Researcher: Which surface of the target does this binder cover? The target is an ORF6C domain-containing protein from an unclassified Clostridium, and the binder is a 70-residue minibinder.

Target: MSLIREAVEEIYSHIKRKTFKIFGEIRTAAYVKFCRDVQFDIDSQIKREYGVSSFWEFETEDLADVHDFIDCYTLTRYLDEKIRKEK

Starting binder: KVVEELLKELSNKSSTEKRKIFDRKFDKAIKKAKKKAAAKGKGKGGVDIENDPEFLKELDEFFKAFFLAN

This is the structural model for those sequences.
């Protein structure tokens, strides 16, 4: 059973909140420069972890695991260094 | 509404094309916000797009449309 749009939008909202937490302050040059790299990396790791090509392939039962995965996401060493240097 | 228009534009595109479209719009939004900030701050140094709520909203709309299209 595929997900409804509202559930996919909640995954997106969580990724956004996680990205904000990583940057701490979104009204910064660092956020503007690297926010898409972080959000795309989270997107890619979710898809790799669960073997899906789209968030629409998840089922309602999967949502808790996906949200937990987002909470546990950590920056790659490369992104972490770039963001720290920009700050 | 803007998200729905972007979602339609991204529909039936390959992952590579979706990323190209996203990056083009993202870079265009940055340039637009910089021009807007420069016009408002005539004769002032510093372009501070990071505090422009319209720019931040535009970015959120791009990300949301991209995620929904994936």
């Amino acid at each position: 059973m595929s997900l409804i749009r509202e559930a996919v939008e909640e995954i997106y909202s969580h990724i956004k909140r996680k990205t904000f937490k990583i940057f701490g302050e979104i009204r910064t040059a660092a956020y503007v420069k690297f926010c898409r790299d972080v959000q795309f990396d989270i997107d890619s790791q979710i898809k790799r972890e669960y073997g899906v090509s789209s968030f629409w392939e998840f089922e309602t039962e999967d949502l808790a695991d996906v949200h937990d995965f987002i909470d546990c996401y950590t920056l790659t060493r490369y992104l972490d260094e770039k963001i720290r240097k920009e700050k | 509404k803007v998200v729905e228009e972007l979602l339609k534009e991204l529909s039936n595109k390959s992952s590579t094309e979706k990323r190209k479209i996203f990056d083009r719009k993202f870079d265009k939004a940055i340039k637009k916000a910089k021009k807007k900030a420069a016009a408002k701050g005539k004769g002032k140094g510093g372009v501070d797009i990071e505090n422009d709520p319209e720019f931040l909203k535009e970015l959120d709309e791009f990300f949301k449309a991209f995620f929904l299209a994936n």

Modeller: It covers a mostly helical face, where the target's Tyr12, Val32 and Phe40 offer nonpolar surface among charged residues such as Arg5, Lys16 and Arg36. The binder's second and fourth helices supply most of the contact. All structures and binding outcomes here come from computed models of the complex, not from measurements.

Researcher: With the starting design as the baseline, what does E50Y/N51D/F66I/F67V do?

Modeller: Predicted binding is greatly reduced. In the baseline, binder Glu50 and Asn51 meet the target loop at Arg27, while binder Phe66 covers target Phe40 and binder Phe67 reaches target Tyr12 and Ile15. The candidate alters both patches and cannot be placed reliably, so no single mutation takes the blame.

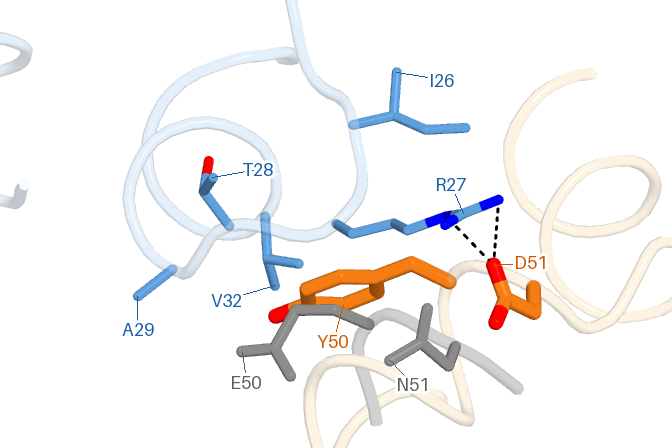
E50Y/N51D beside target Arg27, Thr28 and Val32, with old side chains gray, new ones orange and target residues blue. Dashes in these pictures mark polar contacts in a single prediction; some don't hold up in repeat predictions, and the text doesn't count them.

Researcher: And F22N/D60S/F66Y?

Modeller: It is a much poorer predicted binder. Binder Phe22 ordinarily lies against target Arg36 and Phe40, and binder Asp60 hydrogen-bonds to target Tyr12 and pairs with target Lys16. The new contacts are uncertain, but asparagine lacks the ring and serine the charge, which may explain the loss.

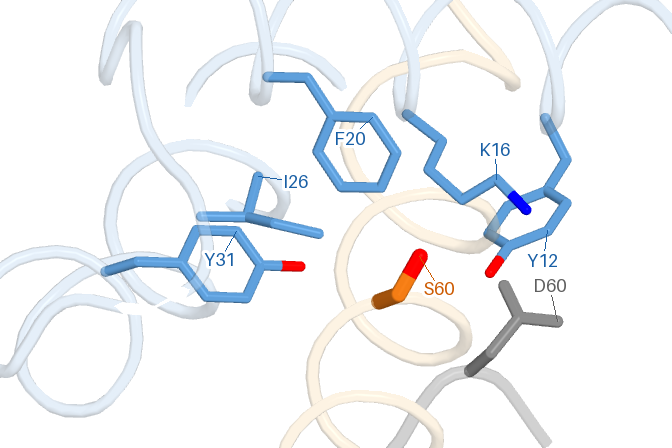
D60S, overlaid on the baseline pose, near target Tyr12 and Lys16.

Researcher: How does E50L/D60Y/F63V/N70H fare?

Modeller: It ranks far lower, with no dependable binding arrangement. Binder Phe63, on the fourth helix, normally nestles among target Tyr12, Cys35, Arg36 and Gln39. Valine is probably too short to fill that space, although the simultaneous loss of binder Asp60's charge could matter as much.

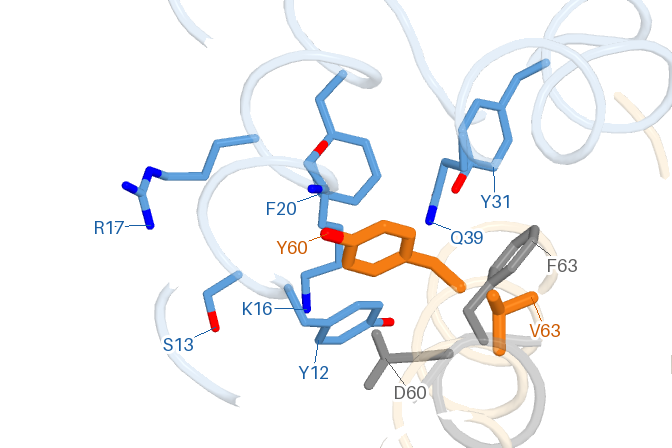
F63V/D60Y, overlaid on the baseline pose, with target Tyr12, Lys16 and Gln39.

Researcher: What about E50L/F55Y/K64L/N70S?

Modeller: Predicted binding is essentially unchanged, and the baseline stays. Binder Leu64 gives up lysine's salt bridge to target Glu9 but still touches target Tyr12, suggesting the bridge is dispensable. Binder Leu50 keeps contact with target Arg27 and Val32, binder Tyr55 only grazes that valine, and binder Ser70 retains the backbone hydrogen bond to target Ser54.

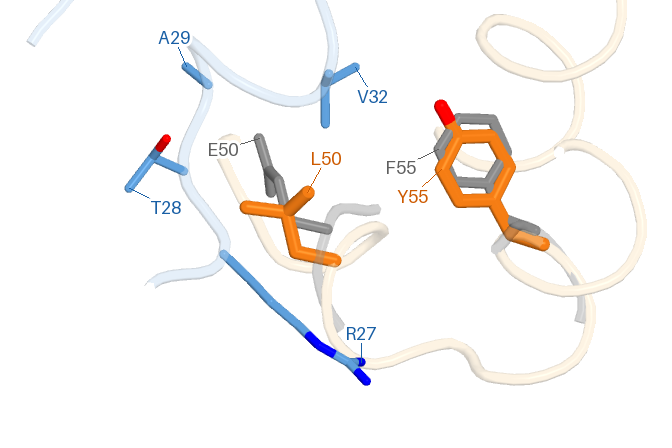
E50L/F55Y beside target Arg27 and Val32.

Researcher: What happens with V3I/E4F/F26V/D27E?

Modeller: This candidate is predicted to bind more weakly. It removes binder Glu4, the first helix's salt-bridge partner for target Arg5, and shrinks binder Phe26, which rests against target Cys35 and Arg36. It also lengthens binder Asp27, a partner of that same arginine. Any of these could contribute, as the new placement is uncertain.

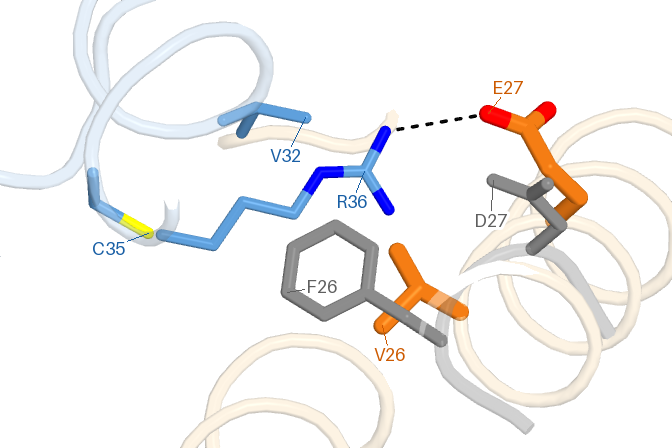
F26V/D27E near target Val32, Cys35 and Arg36.

Researcher: And F55Y/F66M/F67N?

Modeller: Predicted binding falls sharply, and the model settles on no reliable arrangement. The fourth helix loses the rings that meet target Phe40 and Tyr12. Polar asparagine at binder position 67 may be poorly suited to the nonpolar surroundings of target Ile15 and Phe55, though its effect is not isolated.

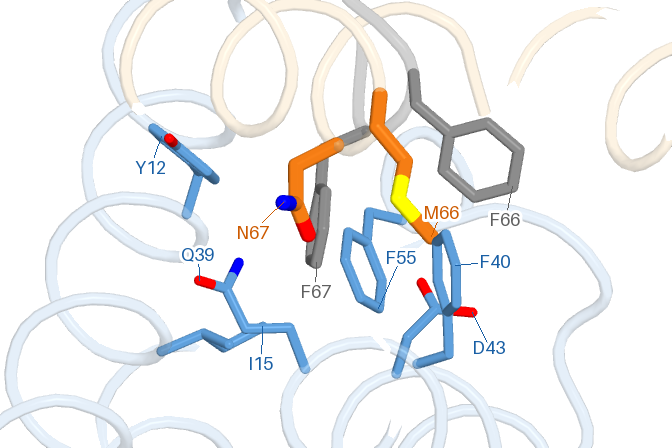
F67N/F66M, overlaid on the baseline pose, among target Tyr12, Ile15, Phe40 and Phe55.

Researcher: What does V47D/K64L/N70D do?

Modeller: The modelled interface improves, and this becomes the baseline. Binder Leu64 again keeps target Tyr12 while losing target Glu9. At the binder's tail, Asp70 touches target Ser54 without the earlier backbone hydrogen bond, and binder position 47, in the third helix, has no consistent contact before or after. These contacts do not explain the gain.

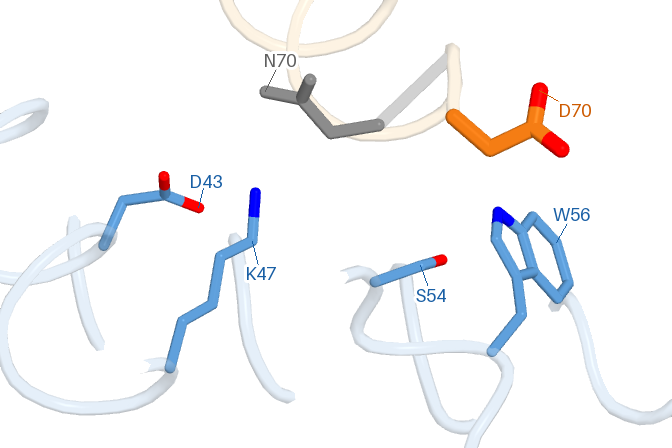
N70D near target Lys47, Ser54 and Trp56.

Researcher: How about V2T/E50A/F66Y/F67A?

Modeller: It is a better predicted binder, and all four mutations carry forward. Binder Tyr66 still covers target Phe40, and binder Ala67 still meets target Tyr12, so a large ring at 67 appears unnecessary. Binder Ala50 stays against target Arg27 and Thr28, while the baseline's hydrogen bond to the backbone of target Ala29 passes from binder Glu50 to Asp47. That exchange may help, but the credit cannot be divided. Binder Thr2 makes no lasting contact.

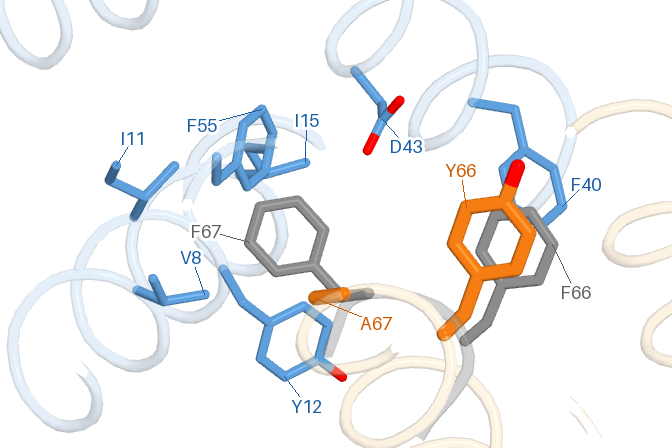
F67A/F66Y among target Tyr12, Ile15, Phe40 and Asp43.

Researcher: And D23N/I30V?

Modeller: This candidate is predicted to bind more tightly and becomes the baseline. On the second helix, binder Asn23 replaces a salt bridge to target Arg36 with a hydrogen bond, and the shorter Val30 lets go of target Val32. Binder Phe26 now reaches that valine, binder Leu59 meets target Tyr31, and binder Arg19 hydrogen-bonds to target Ser44. Arg19 also leaves the like-charged target Arg36, at the cost of a salt bridge to target Asp37. The benefit may lie in this wider resettling.

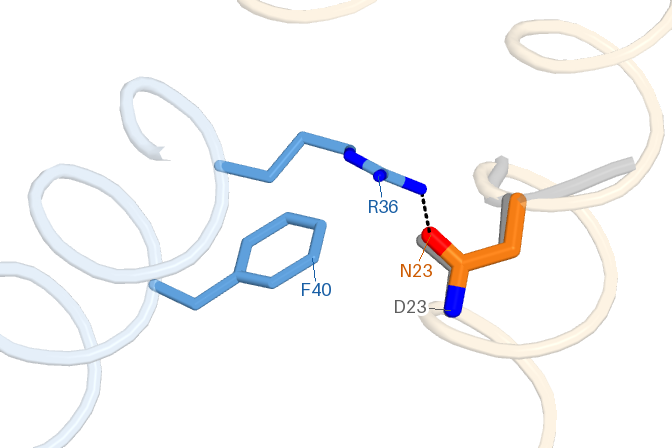
D23N beside target Arg36 and Phe40.

Researcher: What comes of F26A/I49V/Y66A?

Modeller: The modelled interface deteriorates badly. Binder Ala26 retains target Arg36 but no longer reaches target Val32, and binder Ala66 loses tyrosine's contact with target Phe40 and Asp43. Binder Val49 touches target Val32 as isoleucine does, so the missing rings are the likelier cause.

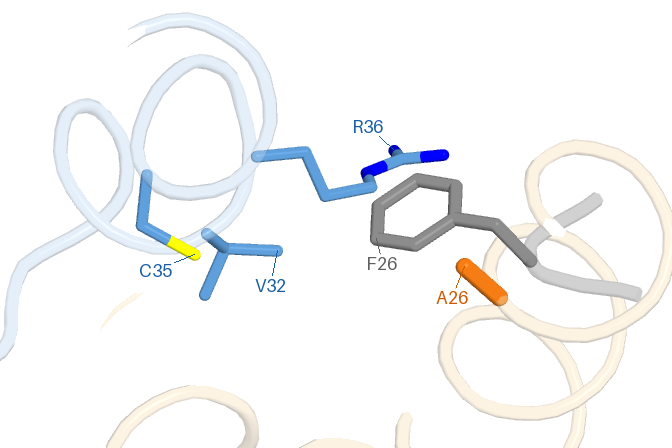
F26A near target Val32, Cys35 and Arg36.

Researcher: How does L7Y/F22A/I49A/L56Y compare?

Modeller: It ranks far lower. Binder Tyr56 gains a hydrogen bond to the backbone of target Ile26, but binder Ala22 loses target Arg36, and binder Asp47 loses its bond to target Ala29. Binder Ala49 still touches target Val32, and binder Tyr7 has no stable partner. The new bond apparently cannot offset the losses.

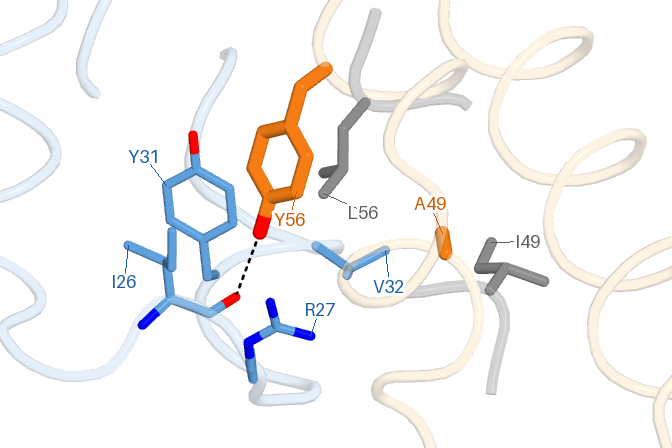
L56Y/I49A with target Ile26, Tyr31 and Val32.

Researcher: What about R19T/A50Y/N51G/L68Q?

Modeller: It is predicted to bind much more weakly, and its placement is unresolved. In the baseline, binder Arg19 bonds to target Ser44 and the backbone of target Phe40, while binder Leu68 lies against target Arg5, Val8 and Glu9. Threonine probably lacks the reach, and glutamine the nonpolar character. The two mutations facing the target's Arg27 loop may add to the cost.

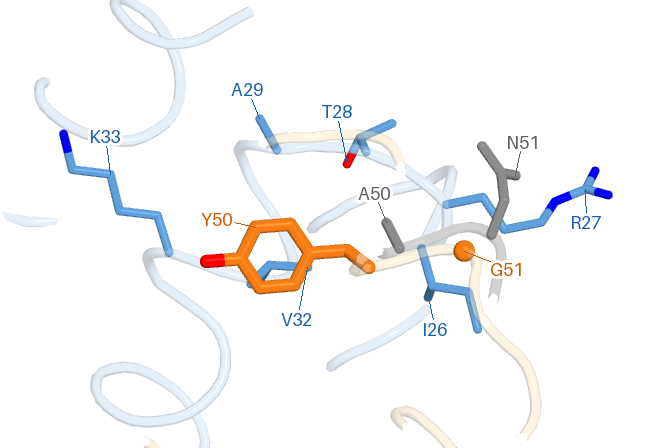
A50Y/N51G, overlaid on the baseline pose, beside target Arg27, Thr28 and Ala29.

Researcher: And G46D/L64I/Y66F?

Modeller: Predicted binding is reduced. Binder Asp46 makes fuller contact with target Ala29 and Val32, but binder Phe66, lacking the hydroxyl, loses target Asp43. Binder Ile64 leaves target Tyr12, and binder Asp60 stops hydrogen-bonding to that tyrosine. Isoleucine branches closer to the backbone than leucine and may fit less well here.

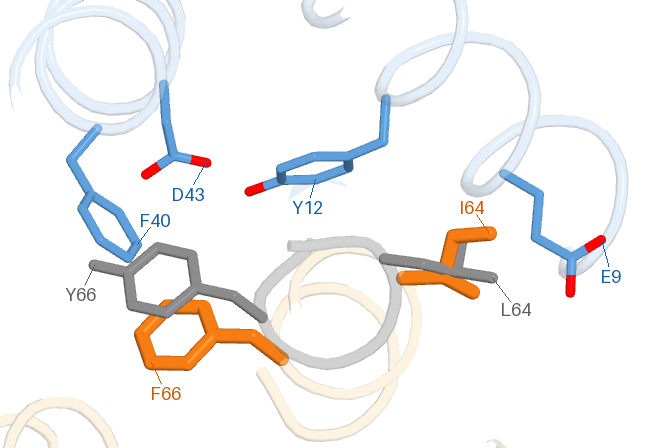
Y66F/L64I with target Glu9, Tyr12, Phe40 and Asp43.

Researcher: What does R19A/L56Q/L59Q/L64I do?

Modeller: It gives a far poorer predicted binder. Binder Ala19 loses arginine's hold on target Phe40 and Ser44, and polar Gln59 abandons leucine's contact with target Tyr31 and Cys35. Binder Gln56 and Ile64 touch target Arg27 and Glu9 respectively, but binder Asp60 again loses its bonding to target Tyr12. Several losses probably add up.

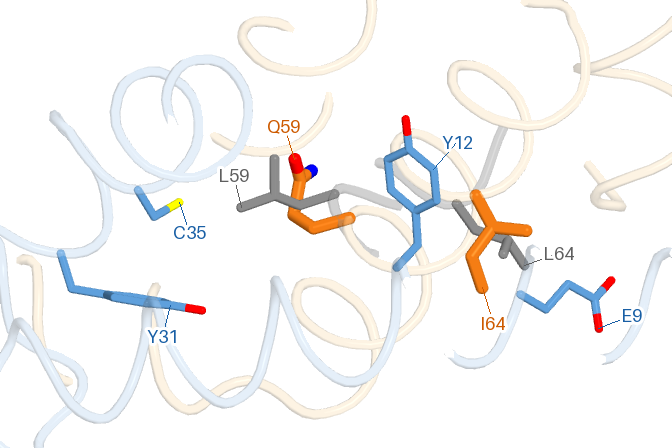
L64I/L59Q near target Glu9, Tyr12, Tyr31 and Cys35.

Researcher: How does A50T/L59I/D60Y/L68Y fare?

Modeller: Predicted binding drops steeply, leaving no trustworthy picture of the contacts. Tyrosine at binder position 60 cannot reproduce aspartate's salt bridge with target Lys16, and at 68 it may be too bulky for leucine's place beside target Val8. The branched replacements at binder positions 50 and 59 could also interfere.

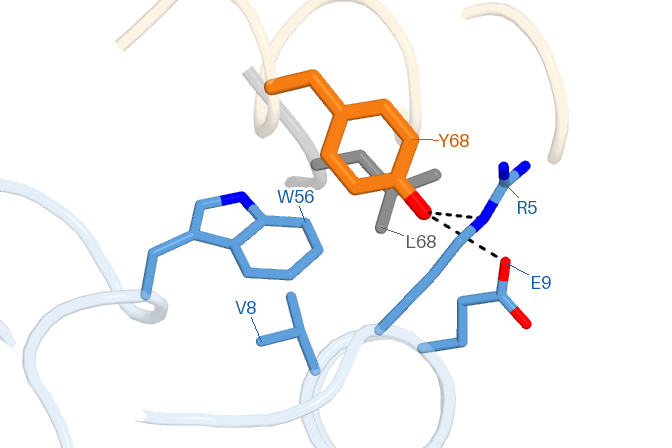
L68Y among target Arg5, Val8, Glu9 and Trp56.

Researcher: And F26L/A50K/Y66K?

Modeller: This candidate ranks far lower and has no well-defined position on the target. Binder Lys50 would bring positive charge near target Arg27, while the other mutations remove the rings lying against target Arg36 and Phe40. Repulsion and poorer packing are both plausible.

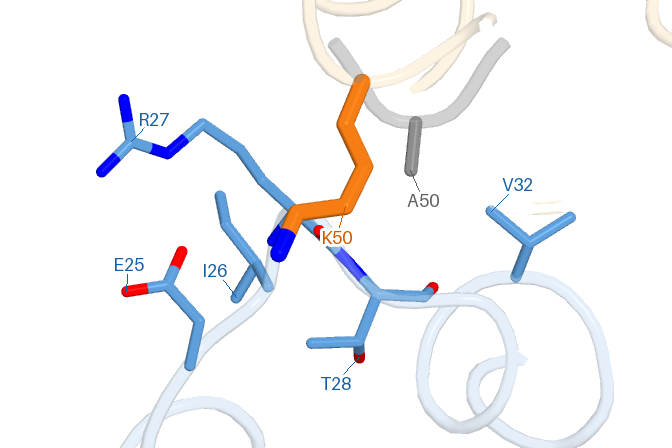
A50K, overlaid on the baseline pose, near target Glu25, Arg27 and Thr28.

Researcher: What about F26Y/D60N/L64I?

Modeller: The modelled interface deteriorates greatly, although each mutation looks conservative. Binder Tyr26 adds a hydrogen bond to the backbone of target Val32. However, neutral binder Asn60 keeps only a hydrogen bond to target Lys16, and both it and binder Ile64 lose target Tyr12. Weakening that patch is a likely contributor.

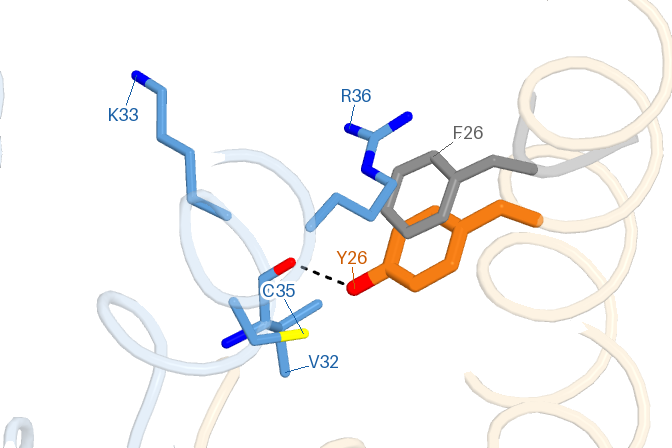
F26Y beside target Val32, Cys35 and Arg36.

Researcher: Which design comes out best overall?

Modeller: The one combining V47D/K64L/N70D, V2T/E50A/F66Y/F67A and D23N/I30V. It ranks far higher than the start, and its interface is confidently predicted.

Final binder: KTVEELLKELSNKSSTEKRKIFNRKFDKAVKKAKKKAAAKGKGKGGDDIANDPEFLKELDEFFLAYALAD

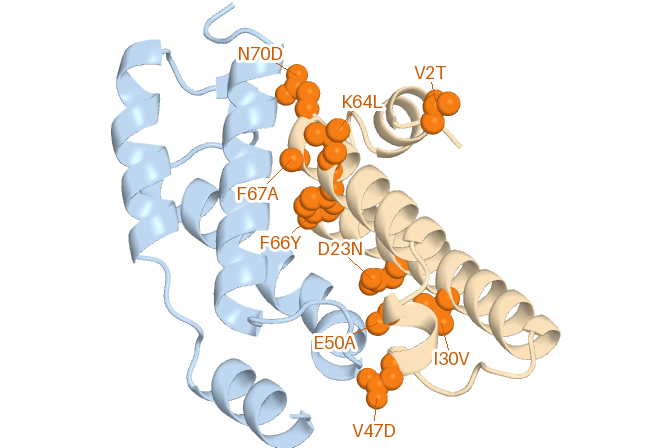
The whole final complex, with the target pale blue, the binder pale orange and side chains that differ from the start as orange spheres.

Researcher: So what does this target want from a binder?

Modeller: The predictions favor aromatic side chains along the target helix running from Val32 to Phe40, supplied by binder Phe22, Phe26, Phe63 and Tyr66. They favor leucines at binder positions 59, 64 and 68, against target Tyr31, Tyr12 and Val8 respectively. Among polar contacts, they favor binder Asp60 linking target Tyr12 and Lys16, binder Arg19 reaching target Phe40 and Ser44, binder Asn23 at target Arg36, and binder Asp47 at the backbone of target Ala29. Alanine suffices at binder positions 50 and 67.

In the binder, they argue against shrinking those four aromatics, removing the charge at 60, shortening Arg19, placing polar side chains at 59, 67 or 68, and using isoleucine at 64. Because the mutations come in groups, each preference is an inference, most strongly supported where different replacements repeatedly rank lower, as at binder positions 26 and 60.